Shaping an antibody against a Megasphaera helix-turn-helix protein

An arginine on a helix sat at the heart of this site, within reach of all three heavy-chain binding loops. The target was a helix-turn-helix transcriptional regulator from an uncultured Megasphaera species, and the binder an antibody Fv. Nothing here was made or tested, so all structures and binding effects are predictions.

Target: MMWRKAMPPGATVRDVLAERGMTVPVFARLMGFSEARAEAFLCGDALLTPEIAAALEKILGVPARFWRNLELSYRADLTKVLEEDMV

Starting design: VH: EVQLVESGGGVVQPGGSLRLSCAASGFSLFMNFMHWVRQAPGKGLEWVSVITMVGGNQYYADSVKGRFSISRDDSKNSLYLQMNSLRTEDTALYYCAKQQVLLNFRTGEIKMYMDVWGQGTTVTVSS VL: QSVLTQPPSASGTPGQRVTISCSGSSSDLERAPINWYQQLPGTAPKLLIYSNNKRASGVPDRFSGSKSGTSASLAISGLQSEDEADYYCAAALRGSPLVFGGGTKLTVL

Structure prediction before any mutation:
Amino acid sequence: MMWRKAMPPGATVRDVLAERGMTVPVFARLMGFSEARAEAFLCGDALLTPEIAAALEKILGVPARFWRNLELSYRADLTKVLEEDMV
Amino acid sequence: EVQLVESGGGVVQPGGSLRLSCAASGFSLFMNFMHWVRQAPGKGLEWVSVITMVGGNQYYADSVKGRFSISRDDSKNSLYLQMNSLRTEDTALYYCAKQQVLLNFRTGEIKMYMDVWGQGTTVTVSS
Amino acid sequence: QSVLTQPPSASGTPGQRVTISCSGSSSDLERAPINWYQQLPGTAPKLLIYSNNKRASGVPDRFSGSKSGTSASLAISGLQSEDEADYYCAAALRGSPLVFGGGTKLTVL
Repeated sequence: MMWRKAMPPGATVRDVLAERGMTVPVFARLMGFSEARAEAFLCGDALLTPEIAAALEKILGVPARFWRNLELSYRADLTKVLEEDMV
Repeated sequence: EVQLVESGGGVVQPGGSLRLSCAASGFSLFMNFMHWVRQAPGKGLEWVSVITMVGGNQYYADSVKGRFSISRDDSKNSLYLQMNSLRTEDTALYYCAKQQVLLNFRTGEIKMYMDVWGQGTTVTVSS
Repeated sequence: QSVLTQPPSASGTPGQRVTISCSGSSSDLERAPINWYQQLPGTAPKLLIYSNNKRASGVPDRFSGSKSGTSASLAISGLQSEDEADYYCAAALRGSPLVFGGGTKLTVL
């Protein structure tokens, strides 16, 4: 249940790709990622950096600030889940 | 390049205070768990404190609770440890360290490890 | 109080395989991924193994990790003189955001 309470921004990116009919291999090429790196990002196994946020704006037309704010919300949620184990 | 540089160590008498600093470059402190870890001469690593990413909640080892305070200044991308009521057993090399925190949403795997360490700053508490 | 226990020392000769244990309660070891850090003399610790058995970037494949029951283990095969260091297991355990084992001083004879 932990992962259901902390959804990475990559999950939202995957939904946008699906909505636009863009495959993961095409997304990877546009981002300059290997397909493995793209899958890791889409699964939350990578940080959404300011550089990635800028690239997402260029490729998907969604403002970089939206992606950065989504990463902040995700990391706050993830912290809350992890703090449950600290007690 | 990702880097952590500690400073502010020195020699102080028991009951004294010191403030340690840790300057980060190449990544945002705000987006990571940040730790202080100490090592007394000839001894092992001892966790001291953590400040959590984003919300900045603070946790402390029992040995330092009420005496030490961890903080960060996001505008300077810097971490601090205010050490009050110092004791001889606080004598150590103090490291700051970045803890990588990642969750793979598909597998549920969590990565929580210290991927970047500074070289440390020495605190000596003696008469 | 959650504790990770390591032998205080270990030794081997060049080319041999050595293992370093890290023990804890069964509930802690079942839940927490175990990481391993190498500390060469006079240097900061460096991540060696994460998530029980995964090597950090640049770590030779002669280093391996495992976890079973109440114990985790670091194995070093093909021991070399530069492996002489202190080794620490670590985990985030229930009630403690981070716990280090007591450390093991590895001597290469």

Numbering runs sequentially along each chain, not by an antibody scheme. Residues without a heavy-chain or light-chain label belong to the target.

1. The first trial changed heavy-chain valine 101 to tyrosine and light-chain arginine 31 to histidine. The valine touched Leu78 and hydrogen-bonded to Arg75 through its backbone; the arginine had no steady partner. Computed binding was weaker than for the starting design. The tyrosine added Leu82, but heavy-chain Leu103 lost Leu78, perhaps through crowding.

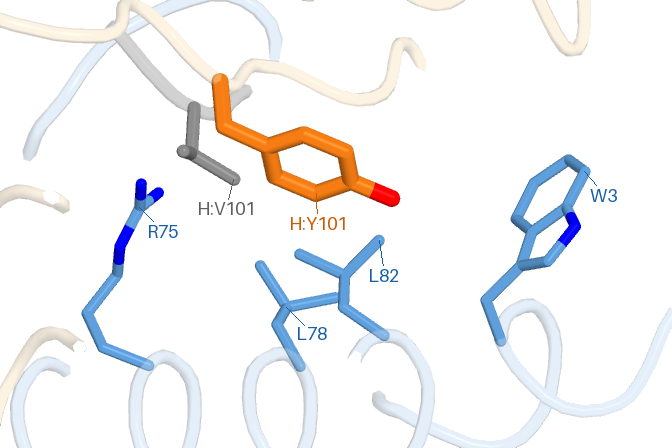
Heavy-chain valine 101 to tyrosine near Trp3, Arg75, Leu78 and Leu82, with the old side chain gray, the new orange and target residues blue. Each close-up shows one of several predicted models, with close polar atoms joined by dashes; the text counts only contacts that most of the models share.

2. Heavy-chain tyrosine 59 to lysine came with heavy-chain arginine 106 to glutamate. The tyrosine hydrogen-bonded to Glu83 and lay against Met86; the arginine touched Cys43. Following these replacements, predicted binding was greatly reduced. The complex could not be modelled reliably, leaving the cause uncertain.

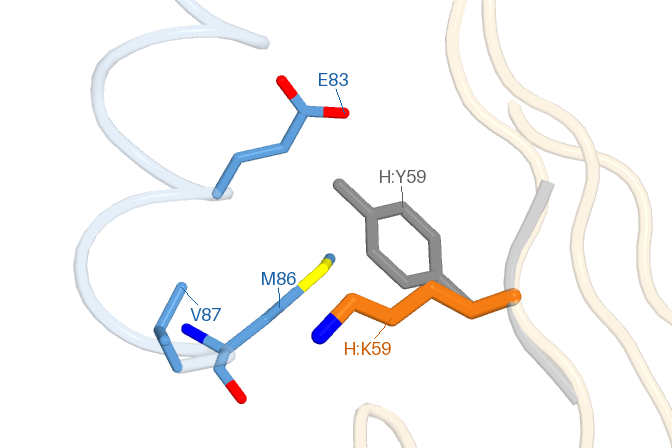
Heavy-chain tyrosine 59 to lysine, overlaid on the earlier design's pose, near Glu83, Met86 and Val87.

3. Heavy-chain methionine 53 to glycine joined heavy-chain phenylalanine 105 to tyrosine. The methionine touched Arg75 and Leu78; the phenylalanine touched Trp3, Met7 and Pro8 and shared a backbone hydrogen bond with Cys43. No real effect on affinity was expected. The glycine only grazed Thr79, while the tyrosine kept the bond and traded Trp3 for Ala11. New contacts elsewhere may have compensated.

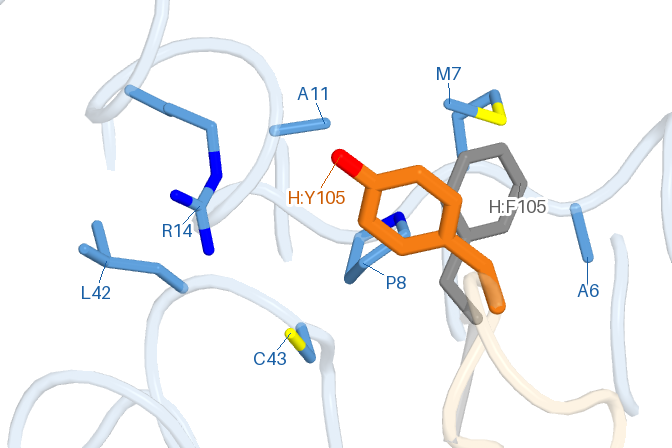
Heavy-chain phenylalanine 105 to tyrosine near Met7, Pro8, Ala11 and Cys43.

4. This trial changed heavy-chain asparagine 32 to histidine, where there had been no steady contact. The variant's predicted affinity increased, making it the best design so far. The histidine merely brushed Leu47, too little to explain the gain.

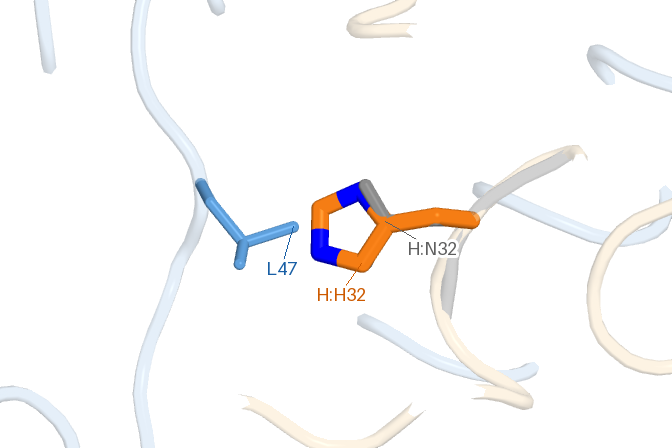
Heavy-chain asparagine 32 to histidine beside Leu47.

5. Heavy-chain asparagine 104 to lysine accompanied light-chain proline 97 to asparagine. The old residues touched Asp45 and Met86, respectively. This binder was expected to bind far less avidly than the best design so far. The lysine formed no salt bridge with Asp45, the new asparagine scarcely reached Met86, and light-chain Arg31 lost a salt bridge to Asp85. Removing the rigid proline may have loosened that loop, though either replacement could be responsible.

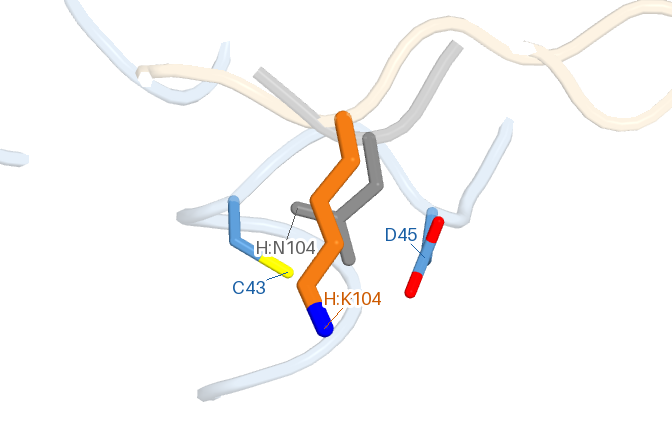
Heavy-chain asparagine 104 to lysine near Cys43 and Asp45.

6. Heavy-chain methionine 31 to aspartate was paired with heavy-chain leucine 103 to asparagine. The methionine touched Glu71, Leu72 and Arg75, the leucine Met2 and Leu78. The change hurt predicted binding. The aspartate formed salt bridges with Arg68 and Arg75, and the asparagine's backbone bonded to Tyr74, but heavy-chain Val101 lost its bond to Arg75. Polar groups pay to shed water, and these probably did not make up for the lost hydrophobic contact.

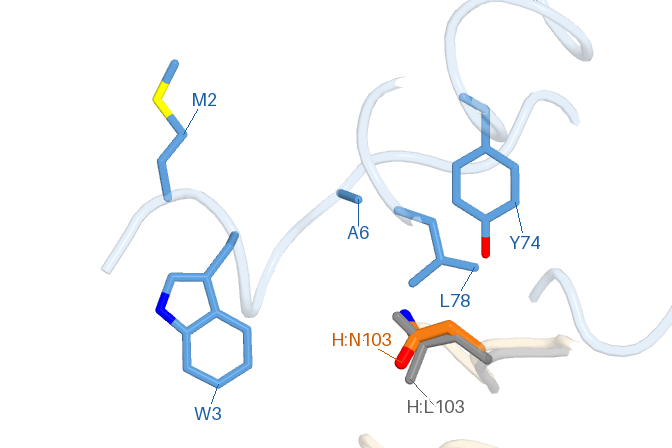
Heavy-chain leucine 103 to asparagine near Met2, Trp3, Tyr74 and Leu78.

7. Heavy-chain valine 54 to isoleucine enlarged a residue touching Leu72, Arg75 and Ala76. Computed binding was essentially unaltered. The isoleucine retained only Arg75, suggesting that the other contacts contributed little.

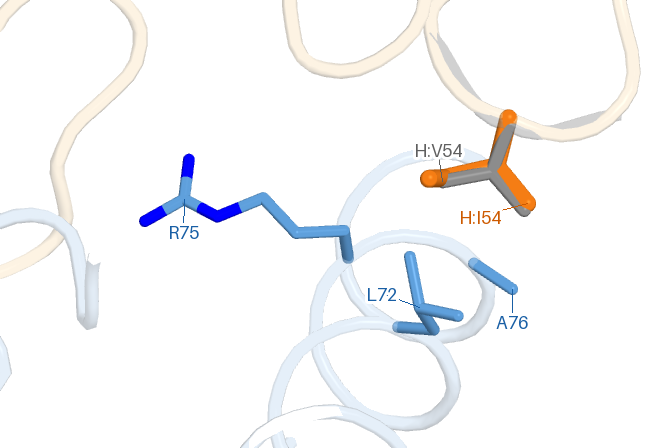
Heavy-chain valine 54 to isoleucine near Leu72, Arg75 and Ala76.

8. Light-chain serine 96 to glutamine replaced a residue that skimmed Met86. Afterward, predicted binding was about the same. The glutamine found no steady partner, and there had been little contact to lose.

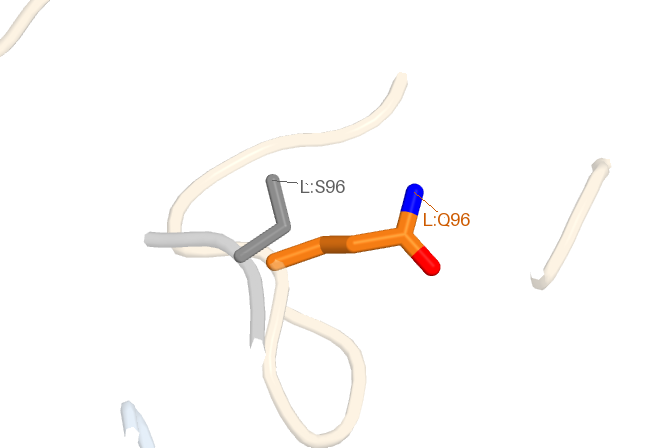
Light-chain serine 96 to glutamine, with no target residue close enough to draw.

9. Heavy-chain leucine 103 to valine came with light-chain serine 96 to threonine. The leucine touched Met2 and Leu78, and the serine grazed Met86. The expected effect on affinity was beneficial, and both replacements were carried forward. The valine settled against Trp3, heavy-chain Phe33 and Val101 gained Leu82, and the threonine still only grazed Met86. A branched hydrophobic residue may have seated the heavy-chain loop better, but neither replacement was tried alone.

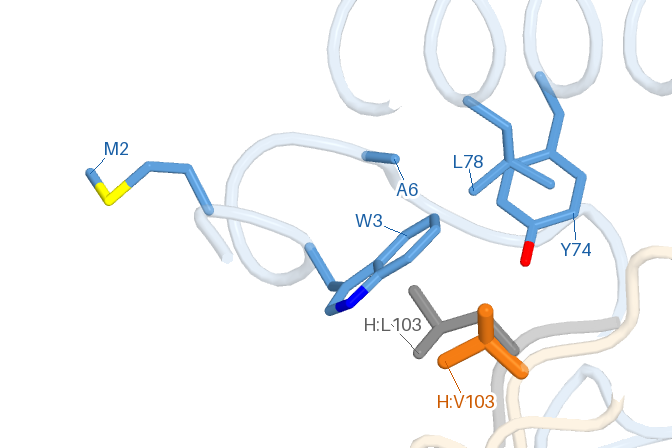
Heavy-chain leucine 103 to valine near Met2, Trp3, Tyr74 and Leu78.

10. Heavy-chain phenylalanine 30 to leucine removed a ring resting on Leu72. The variant's predicted affinity was maintained, without displacing the best design so far. The leucine made no steady contact and nearby contacts shifted, suggesting the ring was dispensable.

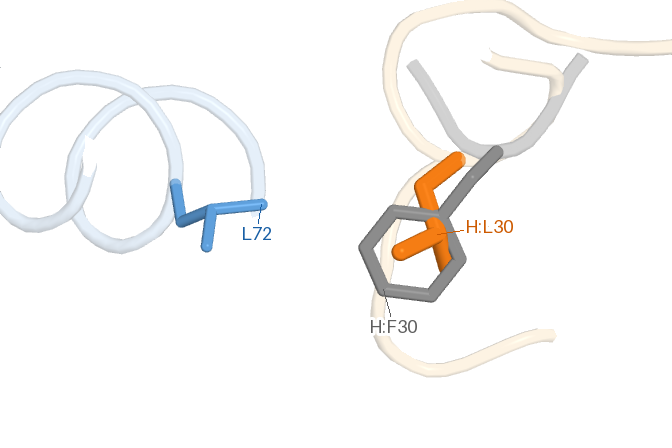
Heavy-chain phenylalanine 30 to leucine beside Leu72.

11. Heavy-chain valine 101 to phenylalanine joined heavy-chain lysine 111 to arginine. The valine touched Leu82 and bonded to Arg75; the lysine formed a salt bridge with Asp45. This binder was expected to bind about as avidly as the best design so far. Those interactions survived, and the ring added Trp3 and Leu78 without evident benefit.

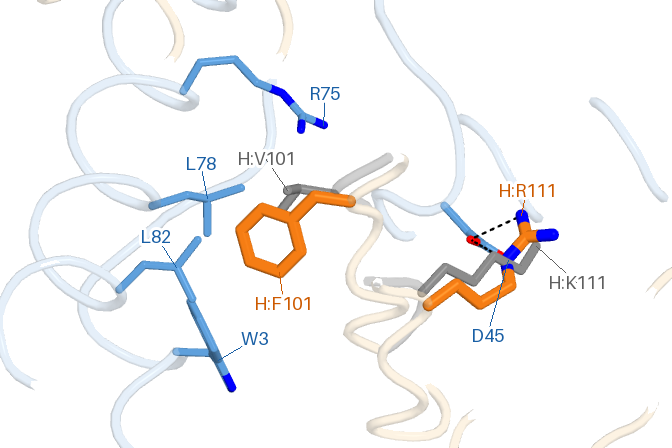
Heavy-chain valine 101 to phenylalanine and lysine 111 to arginine near Trp3, Asp45, Arg75, Leu78 and Leu82.

12. Heavy-chain phenylalanine 30 to leucine was combined with heavy-chain phenylalanine 105 to tyrosine. The first ring touched Leu72; the second touched Trp3, Ala6, Pro8 and Tyr74 and bonded to Cys43 through its backbone. The change was neutral for predicted binding. The leucine kept Leu72 this time, and the tyrosine lay against Met7, Pro8 and Cys43 with the bond intact. Either aromatic apparently suited that spot.

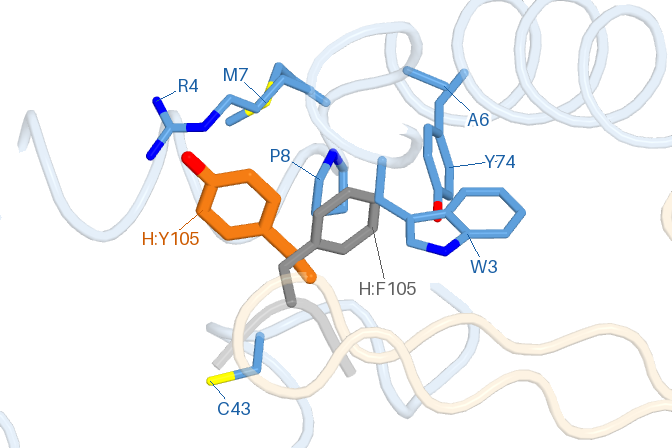
Heavy-chain phenylalanine 105 to tyrosine near Trp3, Met7, Pro8, Cys43 and Tyr74.

13. Heavy-chain valine 103 to isoleucine lengthened the side chain touching Trp3. Computed binding was effectively unaltered. The isoleucine, likewise branched next to the backbone, kept that contact and seemed interchangeable with valine.

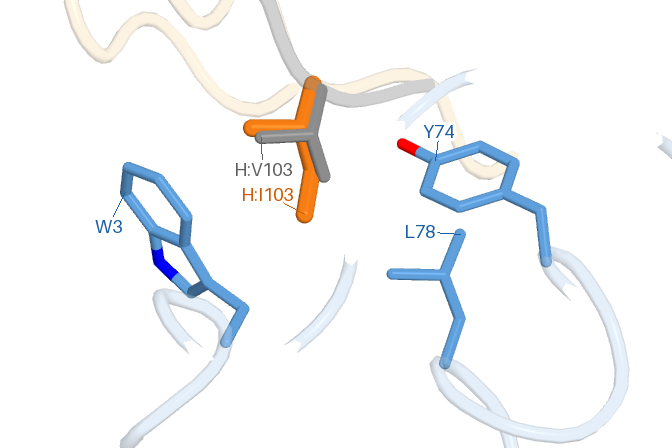
Heavy-chain valine 103 to isoleucine near Trp3, Tyr74 and Leu78.

14. Heavy-chain methionine 53 to tryptophan replaced a flexible residue lying against Arg75 and Leu78. Following this replacement, predicted binding was sharply reduced. The tryptophan kept only Arg75, while heavy-chain Met31 lost Leu72, heavy-chain Val101 lost Leu82 and heavy-chain Phe105 lost Trp3. Since glycine had been tolerated in trial 3, excess bulk was the likely problem.

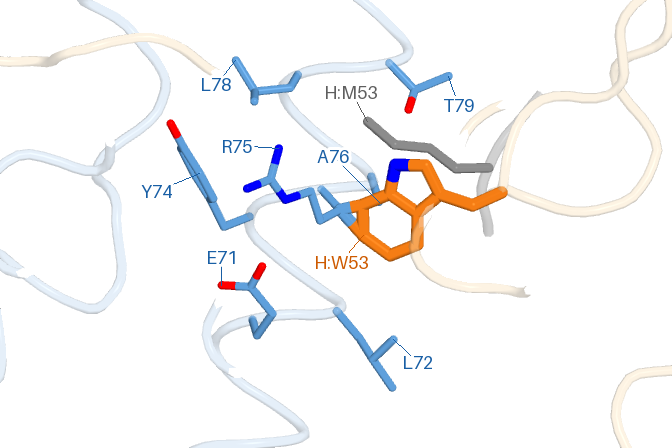
Heavy-chain methionine 53 to tryptophan near Leu72, Arg75, Leu78 and Thr79.

15. Light-chain leucine 29 to isoleucine altered a residue with no steady target contact. No appreciable effect on affinity was expected. The isoleucine also stayed off the target, which probably explains why.

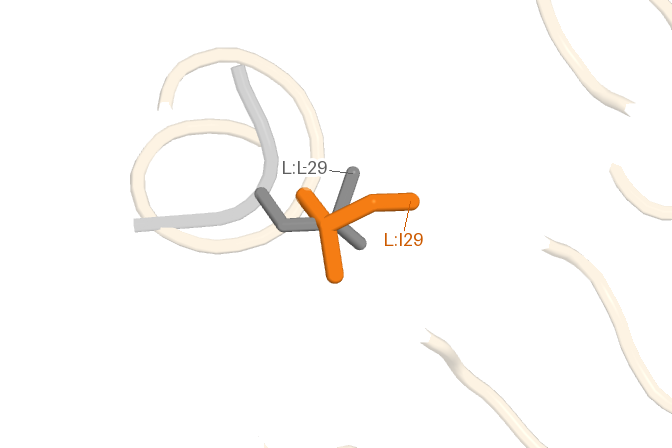
Light-chain leucine 29 to isoleucine, with no target residue close enough to draw.

16. Heavy-chain valine 101 to tyrosine accompanied heavy-chain leucine 102 to tyrosine. The valine engaged Arg75 and Leu82, the leucine Asp45 and Ala46. The variant's predicted affinity decreased. The tyrosines added Leu78 and Leu47, respectively, but heavy-chain Phe105 lost Ala6 and Tyr74. Given trials 1 and 11, a hydroxyl on the ring at heavy-chain 101 may have fitted poorly, although that replacement was never isolated.

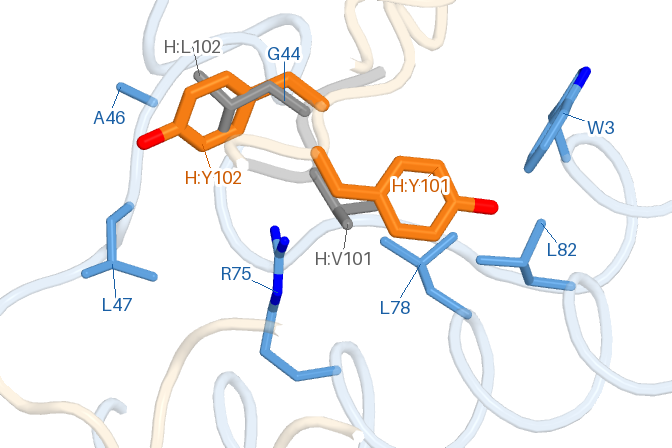
Heavy-chain valine 101 to tyrosine and leucine 102 to tyrosine near Ala46, Leu47, Arg75, Leu78 and Leu82.

17. Heavy-chain valine 101 to alanine joined heavy-chain phenylalanine 105 to threonine. The valine touched Leu82 and the phenylalanine Trp3, Ala6, Pro8 and Tyr74, with backbone bonds to Arg75 and Cys43, respectively. This binder was expected to bind much less avidly than the best design so far. Both bonds persisted and the threonine added another to Cys43, but Leu82, Trp3, Ala6 and Tyr74 slipped out of their reach. Hydrogen bonds apparently could not substitute for hydrophobic contact.

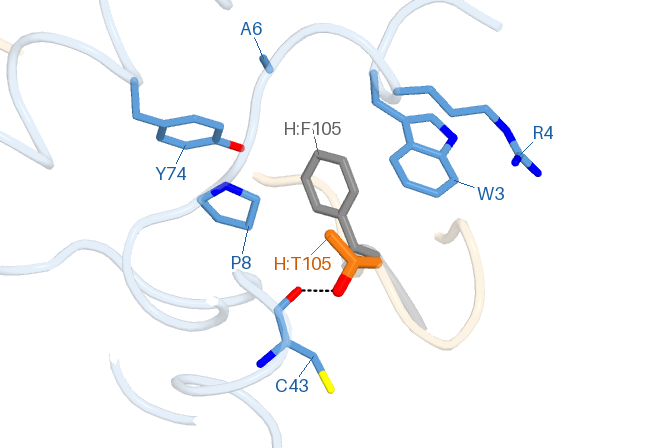
Heavy-chain phenylalanine 105 to threonine near Trp3, Ala6, Pro8, Cys43 and Tyr74.

18. Light-chain leucine 93 to isoleucine changed a residue that brushed Asp85. The change was neutral for predicted binding. That faint contact disappeared, and had presumably mattered little.

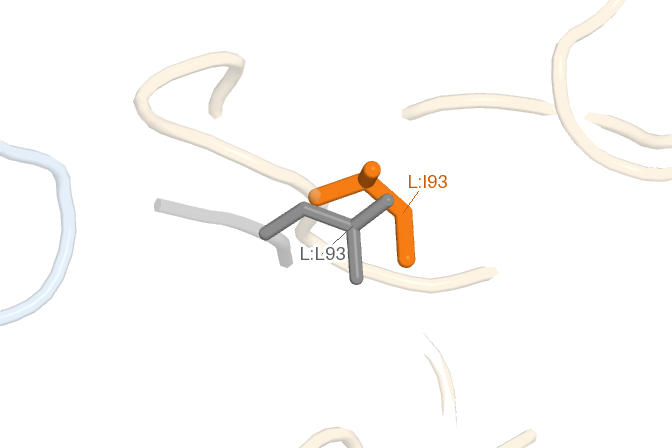
Light-chain leucine 93 to isoleucine, with no target residue close enough to draw.

The best design overall came from trial 9, carrying heavy-chain asparagine 32 to histidine, heavy-chain leucine 103 to valine and light-chain serine 96 to threonine. It was predicted to bind far better than the starting design, with a confidently modelled interface.

Final design: VH: EVQLVESGGGVVQPGGSLRLSCAASGFSLFMHFMHWVRQAPGKGLEWVSVITMVGGNQYYADSVKGRFSISRDDSKNSLYLQMNSLRTEDTALYYCAKQQVLVNFRTGEIKMYMDVWGQGTTVTVSS VL: QSVLTQPPSASGTPGQRVTISCSGSSSDLERAPINWYQQLPGTAPKLLIYSNNKRASGVPDRFSGSKSGTSASLAISGLQSEDEADYYCAAALRGTPLVFGGGTKLTVL

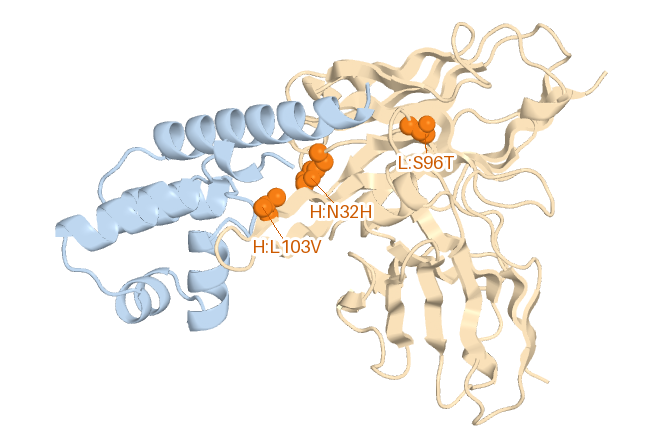
The final complex, with the target pale blue, the binder pale orange and side chains that differ from the start as orange spheres.

For this target, the predictions favored a third heavy-chain loop with well-fitted hydrophobic side chains: valine or phenylalanine at 101 against Leu82, valine or isoleucine at 103 against Trp3, and an aromatic ring at 105 beside Pro8. Its backbone bonded to Arg75 and Cys43, while lysine or arginine at heavy-chain 111 paired with Asp45. Histidine was favored at heavy-chain 32, for unclear reasons.

The best designs also kept heavy-chain Met31 against Leu72, heavy-chain Tyr59 bonded to Glu83, heavy-chain Arg106 near Glu39 and light-chain Pro97 against Met86, though these were only changed in paired replacements. The clearest thing to avoid was tryptophan at heavy-chain 53. Paired trials also argued against tyrosine at heavy-chain 101, shrinking heavy-chain 101 and 105 together, and trading hydrophobic contacts for polar ones.